# Design review: a minibinder against a ThiJ/PfpI family protein

The target is a ThiJ/PfpI family protein from Methanosarcinaceae.

Target sequence: MIFNKDSGDLTSNSQEGDQMTGPEYEGKKILLVIAQEQFRDEECFVPKQVFESAGAKVTVAAESENTAKGALGGTIKPDIRISEARIDDYDAIVISGGGGSRKYLWDNHYLRGLVKEADSRKKVISAICISPVVLARAGVLKGKESTVFNSPDTVTELEKYGAVYQDRDVVVSGRVVTGRDPKSAEAFGKAVLKALKKA

Starting binder sequence: MSNKELREKALKLMEKLSEQSHLSELYEVLKEDGNEKELNEFIDEFIKYFKRTGADTEEELYYYLHFFMEVTKSDIIEKVKKRKQ

Here is the predicted structure of the unmutated complex.
């Protein structure tokens, strides 16, 4: 229900808070990185909903603050530019996939730097679909089991950087979480939260 | 579905999906005379992927084909352009 001046009533009748003990991840901060164009909608919106429903704060980053457009027509306005993000502000970095990752994320040196810094500061690091290539190129998958959407160049690229490729929907290697495709998005988001709890 | 059925349905769905502006260039490139090898390779790789999902319905075929076209289009277009230089 939208605000109505004459009603003046902003109260929610929902008392689901009576059953809530408080969101389990309140105080956790997550940097969600998406391609400016052609991000995969499920791989952005589903994990974002998983995180926020658990009480984590999500900051969305892309190349610019201009409205980002997903492959399925979804839109989201990024909160900050990737170049402005500081990894110390976050407990996890989460990189969505989609075809736009090749153009906007794979060779983004600011993003690769954020991933390297997240690793050195022992933050949770994650990527889904073809975006695990970003993690591989940052060197954080060396010797680690991980997954990626299998395009012949993606698996080869992971292995080139020392990843141990696994064809599974979600692969967890300590603080590193990788997901394979849009159908994996919910399980991927839940695995990131689980890794945050252990960190 | 048989491989033959999958190929026929995938080709028809690629045409339908190409009505989306961001996918039209990929379809046009793959359908140009002289690019038959790239089209066949695309369909072959898609069928491998689709079969690994365990999916079997036309709705699922559309969903996965859309995804596959989206994530591979830039690489395929670049490859064809380099070959024609």
């Amino acid at each position: 229900m939208i605000f109505n001046k004459d009603s003046g009533d902003l109260t929610s009748n929902s008392q689901e808070g009576d059953q809530m003990t408080g969101p389990e991840y309140e105080g956790k901060k997550i940097l969600l990185v998406i391609a400016q164009e052609q991000f995969r909608d499920e791989e952005c919106f589903v994990p974002k909903q998983v995180f926020e429903s658990a009480g984590a704060k999500v900051t969305v980053a892309a190349e610019s603050e201009n409205t980002a457009k997903g492959a399925l027509g979804g839109t989201i306005k990024p909160d900050i530019r990737i170049s402005e993000a500081r990894i110390d502000d976050y407990d996890a970095i989460v990189i969505s996939g989609g075809g736009g990752s090749r153009k906007y994320l794979w060779d983004n040196h600011y993003l690769r730097g954020l991933v390297k810094e997240a690793d050195s500061r022992k933050k949770v690091i994650s990527a889904i679909c073809i975006s695990p290539v970003v993690l591989a190129r940052a060197g954080v998958l060396k010797g680690k089991e991980s997954t990626v959407f299998n395009s012949p160049d993606t698996v080869t690229e992971l292995e080139k950087y020392g990843a141990v490729y696994q064809d599974r929907d979600v692969v967890v290697s300590g603080r590193v979480v990788t997901g394979r495709d849009p159908k994996s998005a919910e399980a991927f988001g839940k695995a990131v939260l689980k890794a945050l709890k252990k960190a | 579905m048989s491989n033959k059925e999958l190929r026929e349905k995938a080709l028809k769905l690629m045409e339908k999906l190409s009505e989306q502006s961001h996918l039209s260039e990929l379809y046009e490139v793959l359908k140009e005379d002289g690019n038959e090898k790239e089209l066949n390779e695309f369909i072959d790789e898609f069928i491998k992927y689709f079969k690994r999902t365990g999916a079997d319905t036309e709705e699922e075929l559309y969903y996965y084909l859309h995804f596959f076209m989206e994530v591979t289009k830039s690489d395929i277009i670049e490859k064809v352009k380099k070959r024609k230089q």

Every structure and every effect on binding described here is a computed prediction, not an experimental measurement.

## Candidate 1: D75A

D75, on binder helix 4, rests against target R102 but holds its negative charge close to target D153. With alanine in its place, the modelled interface improves greatly, and this candidate becomes the template, the design on which further changes are made.

A75 packs against target P152 and D153, while binder H66 loses its hydrogen bond to target R40 and its packing against target L72. Relief of charge repulsion and the fit of a small side chain probably outweigh those losses.

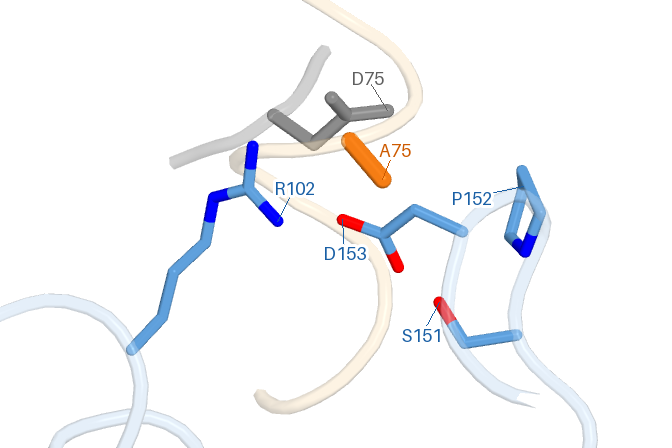
D75A beside target R102, P152 and D153, with the old side chain in gray, the new one in orange and target residues in blue. In every panel, a dashed line is a polar contact in that particular model; the discussion ignores those that don't recur across predictions.

## Candidate 2: F67Y

F67, on binder helix 4, sits among target R40, C129, F149, D181 and P182. Tyrosine adds just a hydroxyl, and computed binding goes down sharply. The template keeps F67.

Y67 touches the same residues, so the contacts alone do not explain the drop. The site may lack room for the hydroxyl, or may bury it without a hydrogen-bond partner.

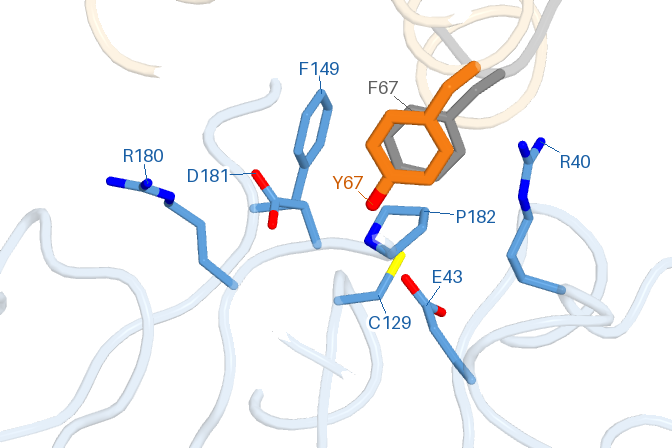
F67Y among target R40, C129, F149, D181 and P182.

## Candidate 3: R52S, E70D and A75D

R52, on binder helix 3, forms a salt bridge with target D167 and lies near the like-charged target R180. On helix 4, E70 grazes target Q38, A71 and G99, and A75 meets target P152 and D153. The candidate ranks worse than the template and is set aside.

S52 has no lasting contact, D70 hydrogen-bonds to the backbone of target G99, and D75 pairs with target R102 while again approaching target D153. Losing the R52 salt bridge and restoring the repulsion at 75 are both plausible costs, but their effects cannot be separated.

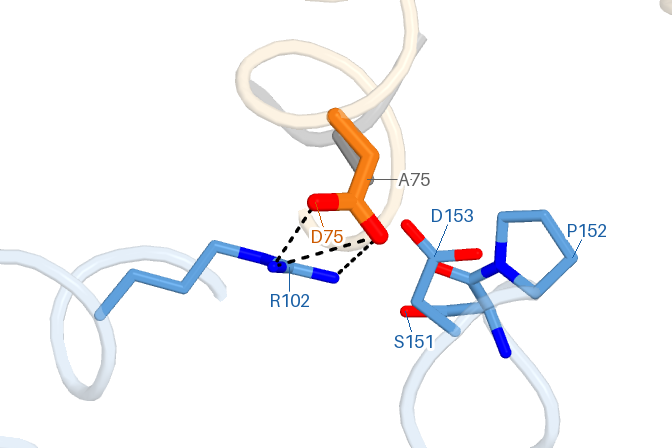
A75D with target R102, S151, P152 and D153.

## Candidate 4: R52V, F67L and E70K

These changes replace the arginine paired with target D167, the ring lying between target R40 and F149, and the glutamate skimming target A71. The result scores far below the template, which stands.

The binder can no longer be placed reliably on the target, so its new contacts are unknown. Giving up a salt bridge and an aromatic ring together may remove too much support, and K70 could be repelled by target R40.

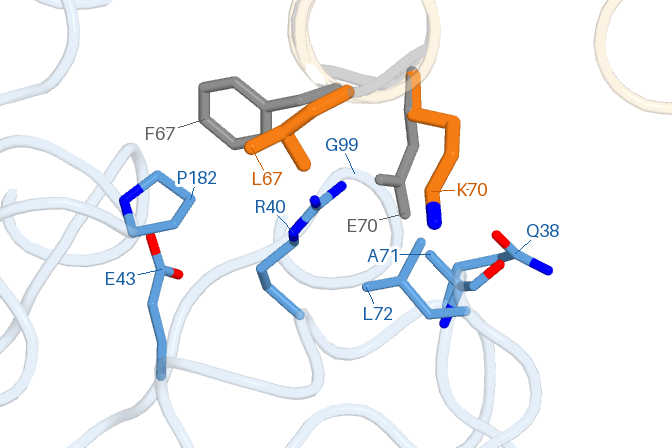
F67L and E70K laid onto the template's pose, near target Q38, R40, A71 and P182.

## Candidate 5: H66R, E70F and V71N

Along binder helix 4, H66 lightly touches target A71 and L72, E70 has only glancing contacts, and V71 lies against target G98 and F149. The modelled interface deteriorates severely, and none of the changes is kept.

No dependable binding arrangement emerges. A polar asparagine may suit the surface of target F149 less well than valine, though the bulky residues at 66 and 70 could also be responsible.

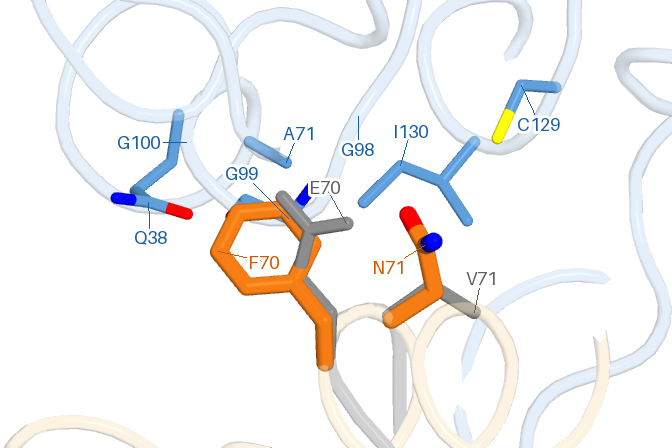
V71N and E70F superimposed on the template's pose, with target Q38, A71, G98, G99 and I130.

## Candidate 6: T72N and E78R

On binder helix 4, T72 rests on target P152 and E78 forms a salt bridge with target R102. Computed binding stays about the same, and the template is retained.

N72 hydrogen-bonds to target S151, while R78 pairs with target D153 but sits near the positive target R102. Binder V71 shifts from target G98 to I130, and binder F67 loses target D181. The gains and losses appear to cancel.

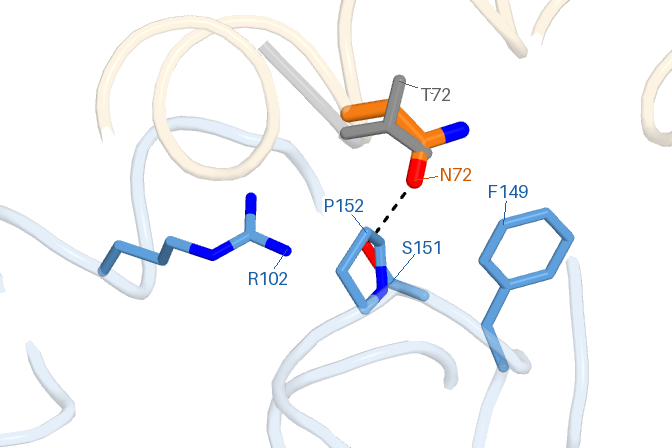
T72N beside target R102, F149, S151 and P152.

## Candidate 7: Y63E, E70T and S74Q

Y63, on binder helix 4, hydrogen-bonds to target R40 and E42 and also packs against the latter. Further along, E70 brushes target Q38, A71 and G99, and S74 just reaches target R102. This combination ranks far worse and is dropped.

The prediction gives no trustworthy placement. Y63E is a reasonable suspect, since it removes a hydrogen-bonding ring and puts an acid near target E42, but it is not tested alone.

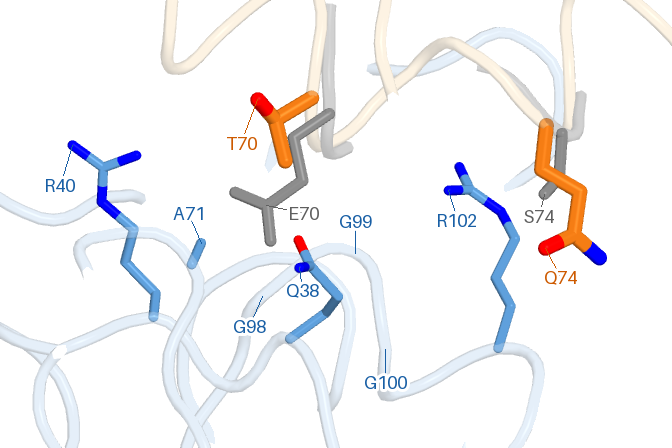
E70T and S74Q with target Q38, R40, A71, G99 and R102.

## Candidate 8: A75Q

Binder A75 sets its methyl group against target P152 and D153. With glutamine there, computed binding goes down steeply, so alanine stays.

Q75 lies against target R102 and hydrogen-bonds to target S151, but gives up alanine's contacts. Because glutamine is neutral, the result suggests that avoiding a negative charge is not enough at this position and that small size matters too.

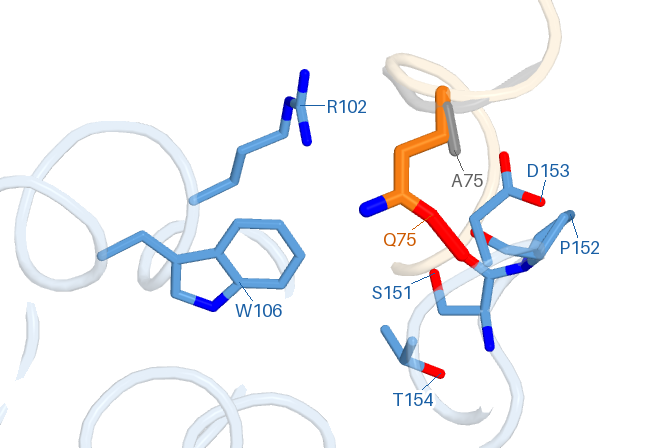
A75Q near target R102, S151, P152 and D153.

## Candidate 9: Y49L

Y49, on binder helix 3, packs against target F149 and D181. The leucine variant scores far below the template and is not carried forward.

L49 still meets target F149, but both it and binder F67 lose contact with target D181. Tyrosine's longer, flat side chain probably fills this part of the interface in a way that leucine cannot, despite being hydrophobic.

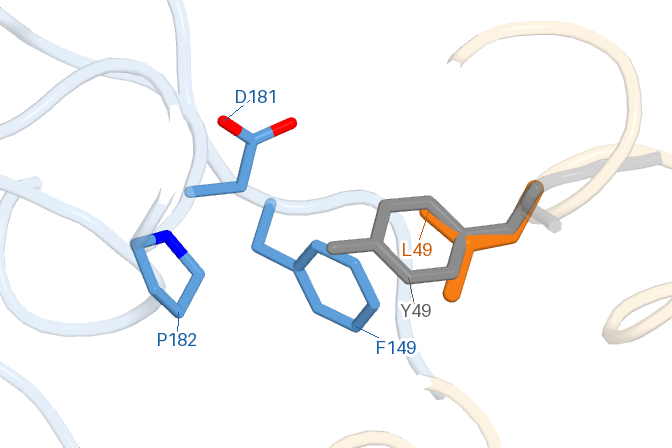
Y49L with target F149, D181 and P182.

## Candidate 10: E36K, F68Y and S74A

E36, on binder helix 3, makes no persistent contact with the target. On helix 4, F68 leans on target F149 and S74 grazes target R102. The modelled interface improves, and all three changes enter the template.

K36 remains out of contact, Y68 still meets target F149, and A74 now packs against target R102, although binder F67 loses target D181. Alanine favors a helix and may sit well against the arginine's nonpolar stem, but the gain cannot be assigned to any one change.

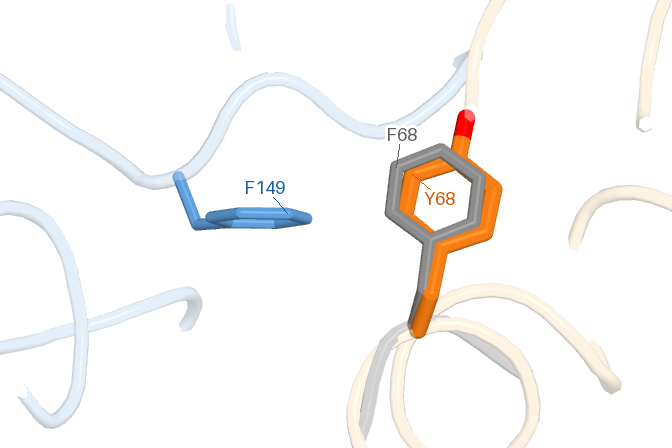
F68Y beside target F149.

## Candidate 11: F67L, E70M and A75Y

In the updated template, binder F67 contacts target R40, C129, F149 and P182, E70 rests on target A71, and A75 meets target P152. The candidate ranks far worse, leaving the template as it is.

L67 no longer reaches target C129, M70 stays on target A71, and Y75 contacts target R102 and D153 instead of P152. Binder Y63 and T72 also lose packing, while other contacts appear. An underfilled site at 67 and excess bulk at 75 may together shift the helix.

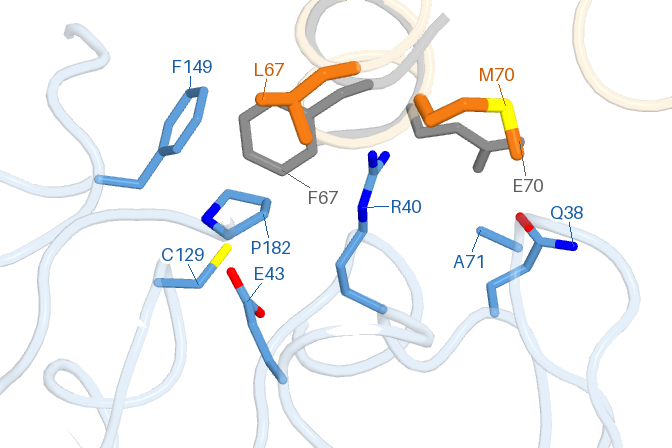
F67L and E70M among target R40, A71, C129, F149 and P182.

## Candidate 12: F67W and E70M

Tryptophan replaces the binder ring enclosed by target R40, C129, F149 and P182, and methionine replaces the glutamate on target A71. Computed binding goes down by a wide margin, and neither change is adopted.

The binder's position becomes uncertain, leaving no contacts to interpret. The larger indole may not fit a site that also disfavors tyrosine, though M70 may contribute.

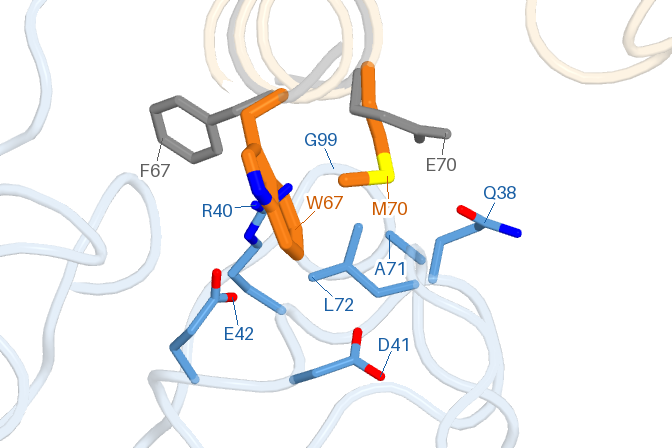
F67W and E70M laid onto the template's pose, near target Q38, R40, E42 and A71.

## Candidate 13: H22L, E70Q and A74W

H22, on binder helix 2, lightly touches target Q38, while binder E70 and A74 lie against target A71 and R102 respectively. The candidate scores below the template and is set aside.

L22 remains a marginal contact. Q70 hydrogen-bonds to target R40 and the backbone of target A71, and W74 leaves target R102 for Q38, G99, G100 and K103. These added contacts do not account for the decline. Accommodating tryptophan may disturb the helix, as binder Y63 loses its packing against target E42.

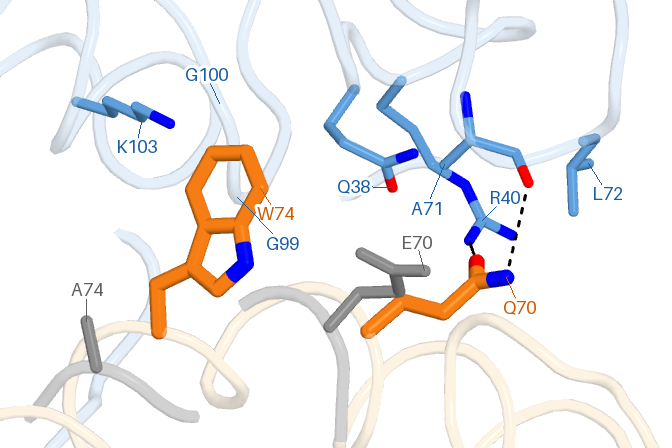
E70Q and A74W with target Q38, R40, A71, G99, G100 and K103.

## Candidate 14: D56E

D56 lies in a binder loop and has no regular partner on the target. With glutamate, the ranking is essentially unchanged, and the template keeps aspartate.

E56 is likewise out of contact, although binder F67 regains target D181. A neutral result fits a change that preserves charge outside the interface.

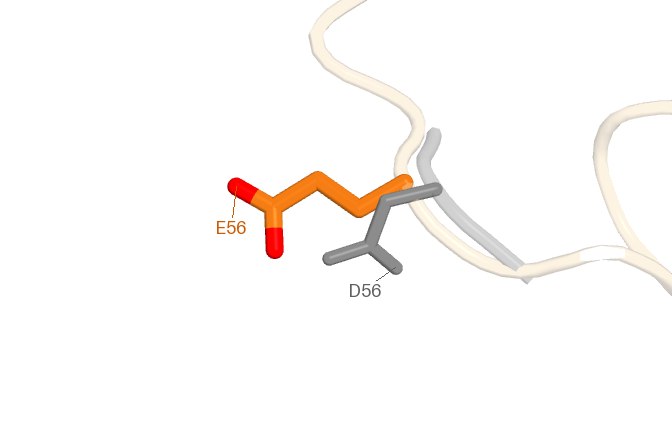
D56E, with no target residue close enough to be drawn.

## Candidate 15: T53W, F67V and V71I

T53, on binder helix 3, has no stable target contact. Binder F67 occupies its site by target C129 and P182, and binder V71 lies on target G98 and F149. The modelled interface deteriorates greatly, and the changes are discarded.

No reliable complex is predicted. Valine is probably too short to replace the ring at 67, and its branching is less favorable in a helix. Added bulk at 53 and 71 may also play a part.

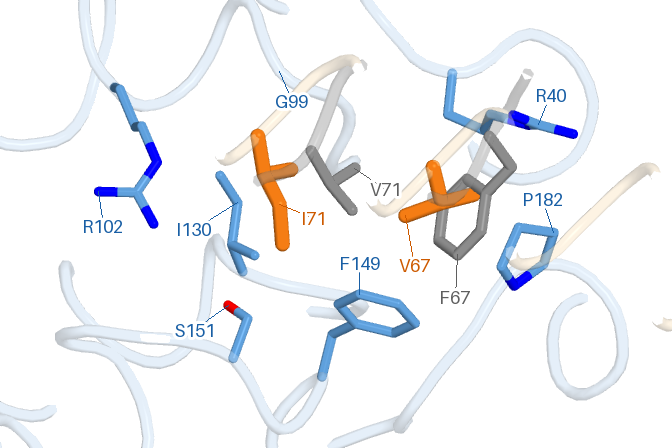
V71I and F67V near target R40, G99, I130, F149 and P182.

## Candidate 16: Y64T, F67W and E70F

On binder helix 4, Y64 skims target K183, F67 sits against target R40, C129, F149 and P182, and E70 touches target A71. This set ranks far worse than the template and is not kept.

How the binder would sit is again unresolved. Both candidates containing W67 fare this way, consistent with crowding, but so do both containing F70, so the cause remains open.

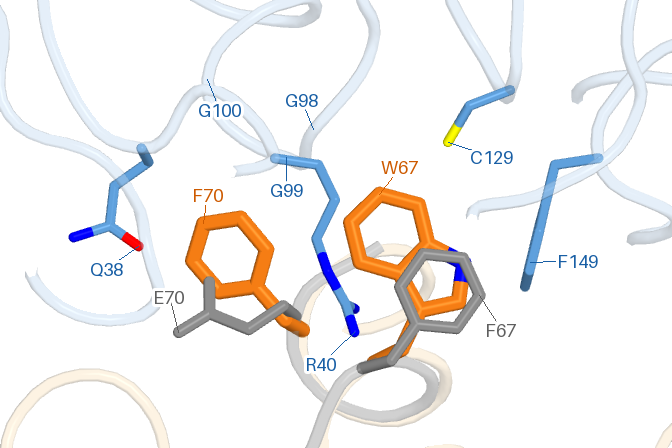
F67W and E70F with target Q38, R40, G99, C129 and F149.

## Candidate 17: T53Q and E70D

Binder T53 has no consistent target partner, and binder E70 rests on target A71. Computed binding goes up, and both changes join the template.

Q53 just reaches target K183, and D70 hydrogen-bonds to the backbone of target G99. Binder H22 gains a hydrogen bond to target Q38, binder H66 settles against target A71, and the backbone of binder V71 bonds to target S151. Binder T72 and A75 lose target P152.

The G99 and S151 bonds also accompany D70 in candidate 3, where the other changes may have masked a benefit. The shorter acid plausibly seats the helix better, though E70D is never tested alone.

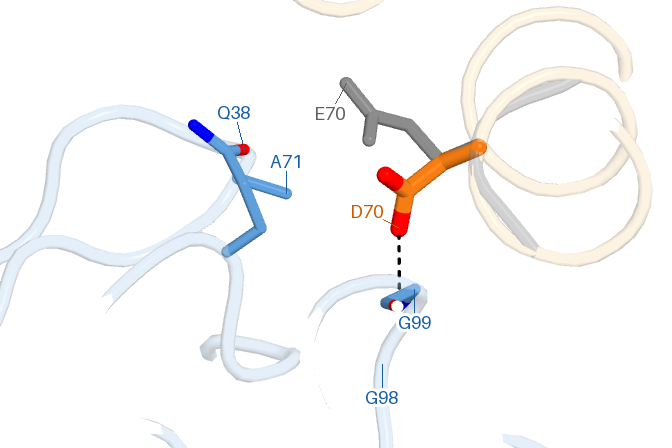
E70D beside target Q38, A71, G98 and G99.

## The resulting design

Candidate 17 is the best design overall, carrying E36K, T53Q, F68Y, E70D, S74A and D75A. It ranks far better than the starting binder, and its interface is predicted with confidence.

Final binder sequence: MSNKELREKALKLMEKLSEQSHLSELYEVLKEDGNKKELNEFIDEFIKYFKRQGADTEEELYYYLHFYMDVTKAAIIEKVKKRKQ

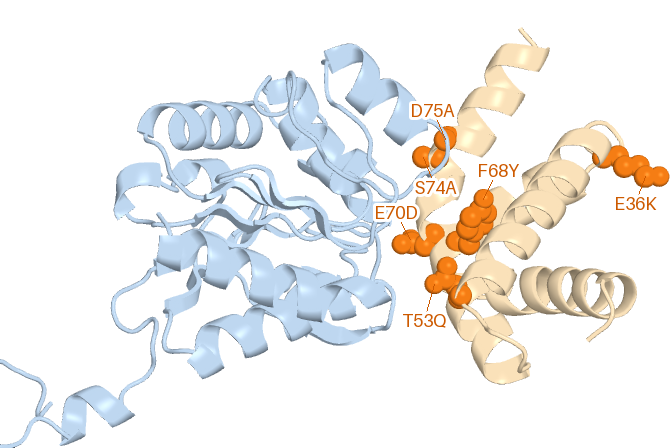
The whole final complex, with the target in pale blue, the binder in pale orange and the side chains that differ from the start as orange spheres.

## What this target wants from a binder

The predictions favor an interface carried by binder helix 4 and supported by helix 3, with binder Y49, F67, Y68 and V71 gathered around target F149. Position 67 appears to need phenylalanine: tyrosine alone is very costly, and every candidate with leucine, valine or tryptophan there ranks far worse, though always alongside other changes. Position 49 strongly prefers tyrosine to leucine, while 68 accommodates either phenylalanine or tyrosine.

Near target R102 and D153, small side chains are favored. Alanine at binder position 75 is the only improvement traced to a single change, and alanine at 74 belongs to a favorable combination. At 70, aspartate bonded to the backbone of target G99 is the best-supported choice.

Polar contacts surround this core: binder Y63 with target E42, binder R52 with target D167, and binder H22 with target Q38. Candidates that replace them all score below their templates, although none isolates the effect.

The modelled results argue against resizing the ring at 67, shortening 49, placing an acid or a long side chain at 75, and probably adding large hydrophobic residues at 70 or 74. Extra hydrogen bonds or salt bridges do not reliably raise predicted binding when the existing packing is lost.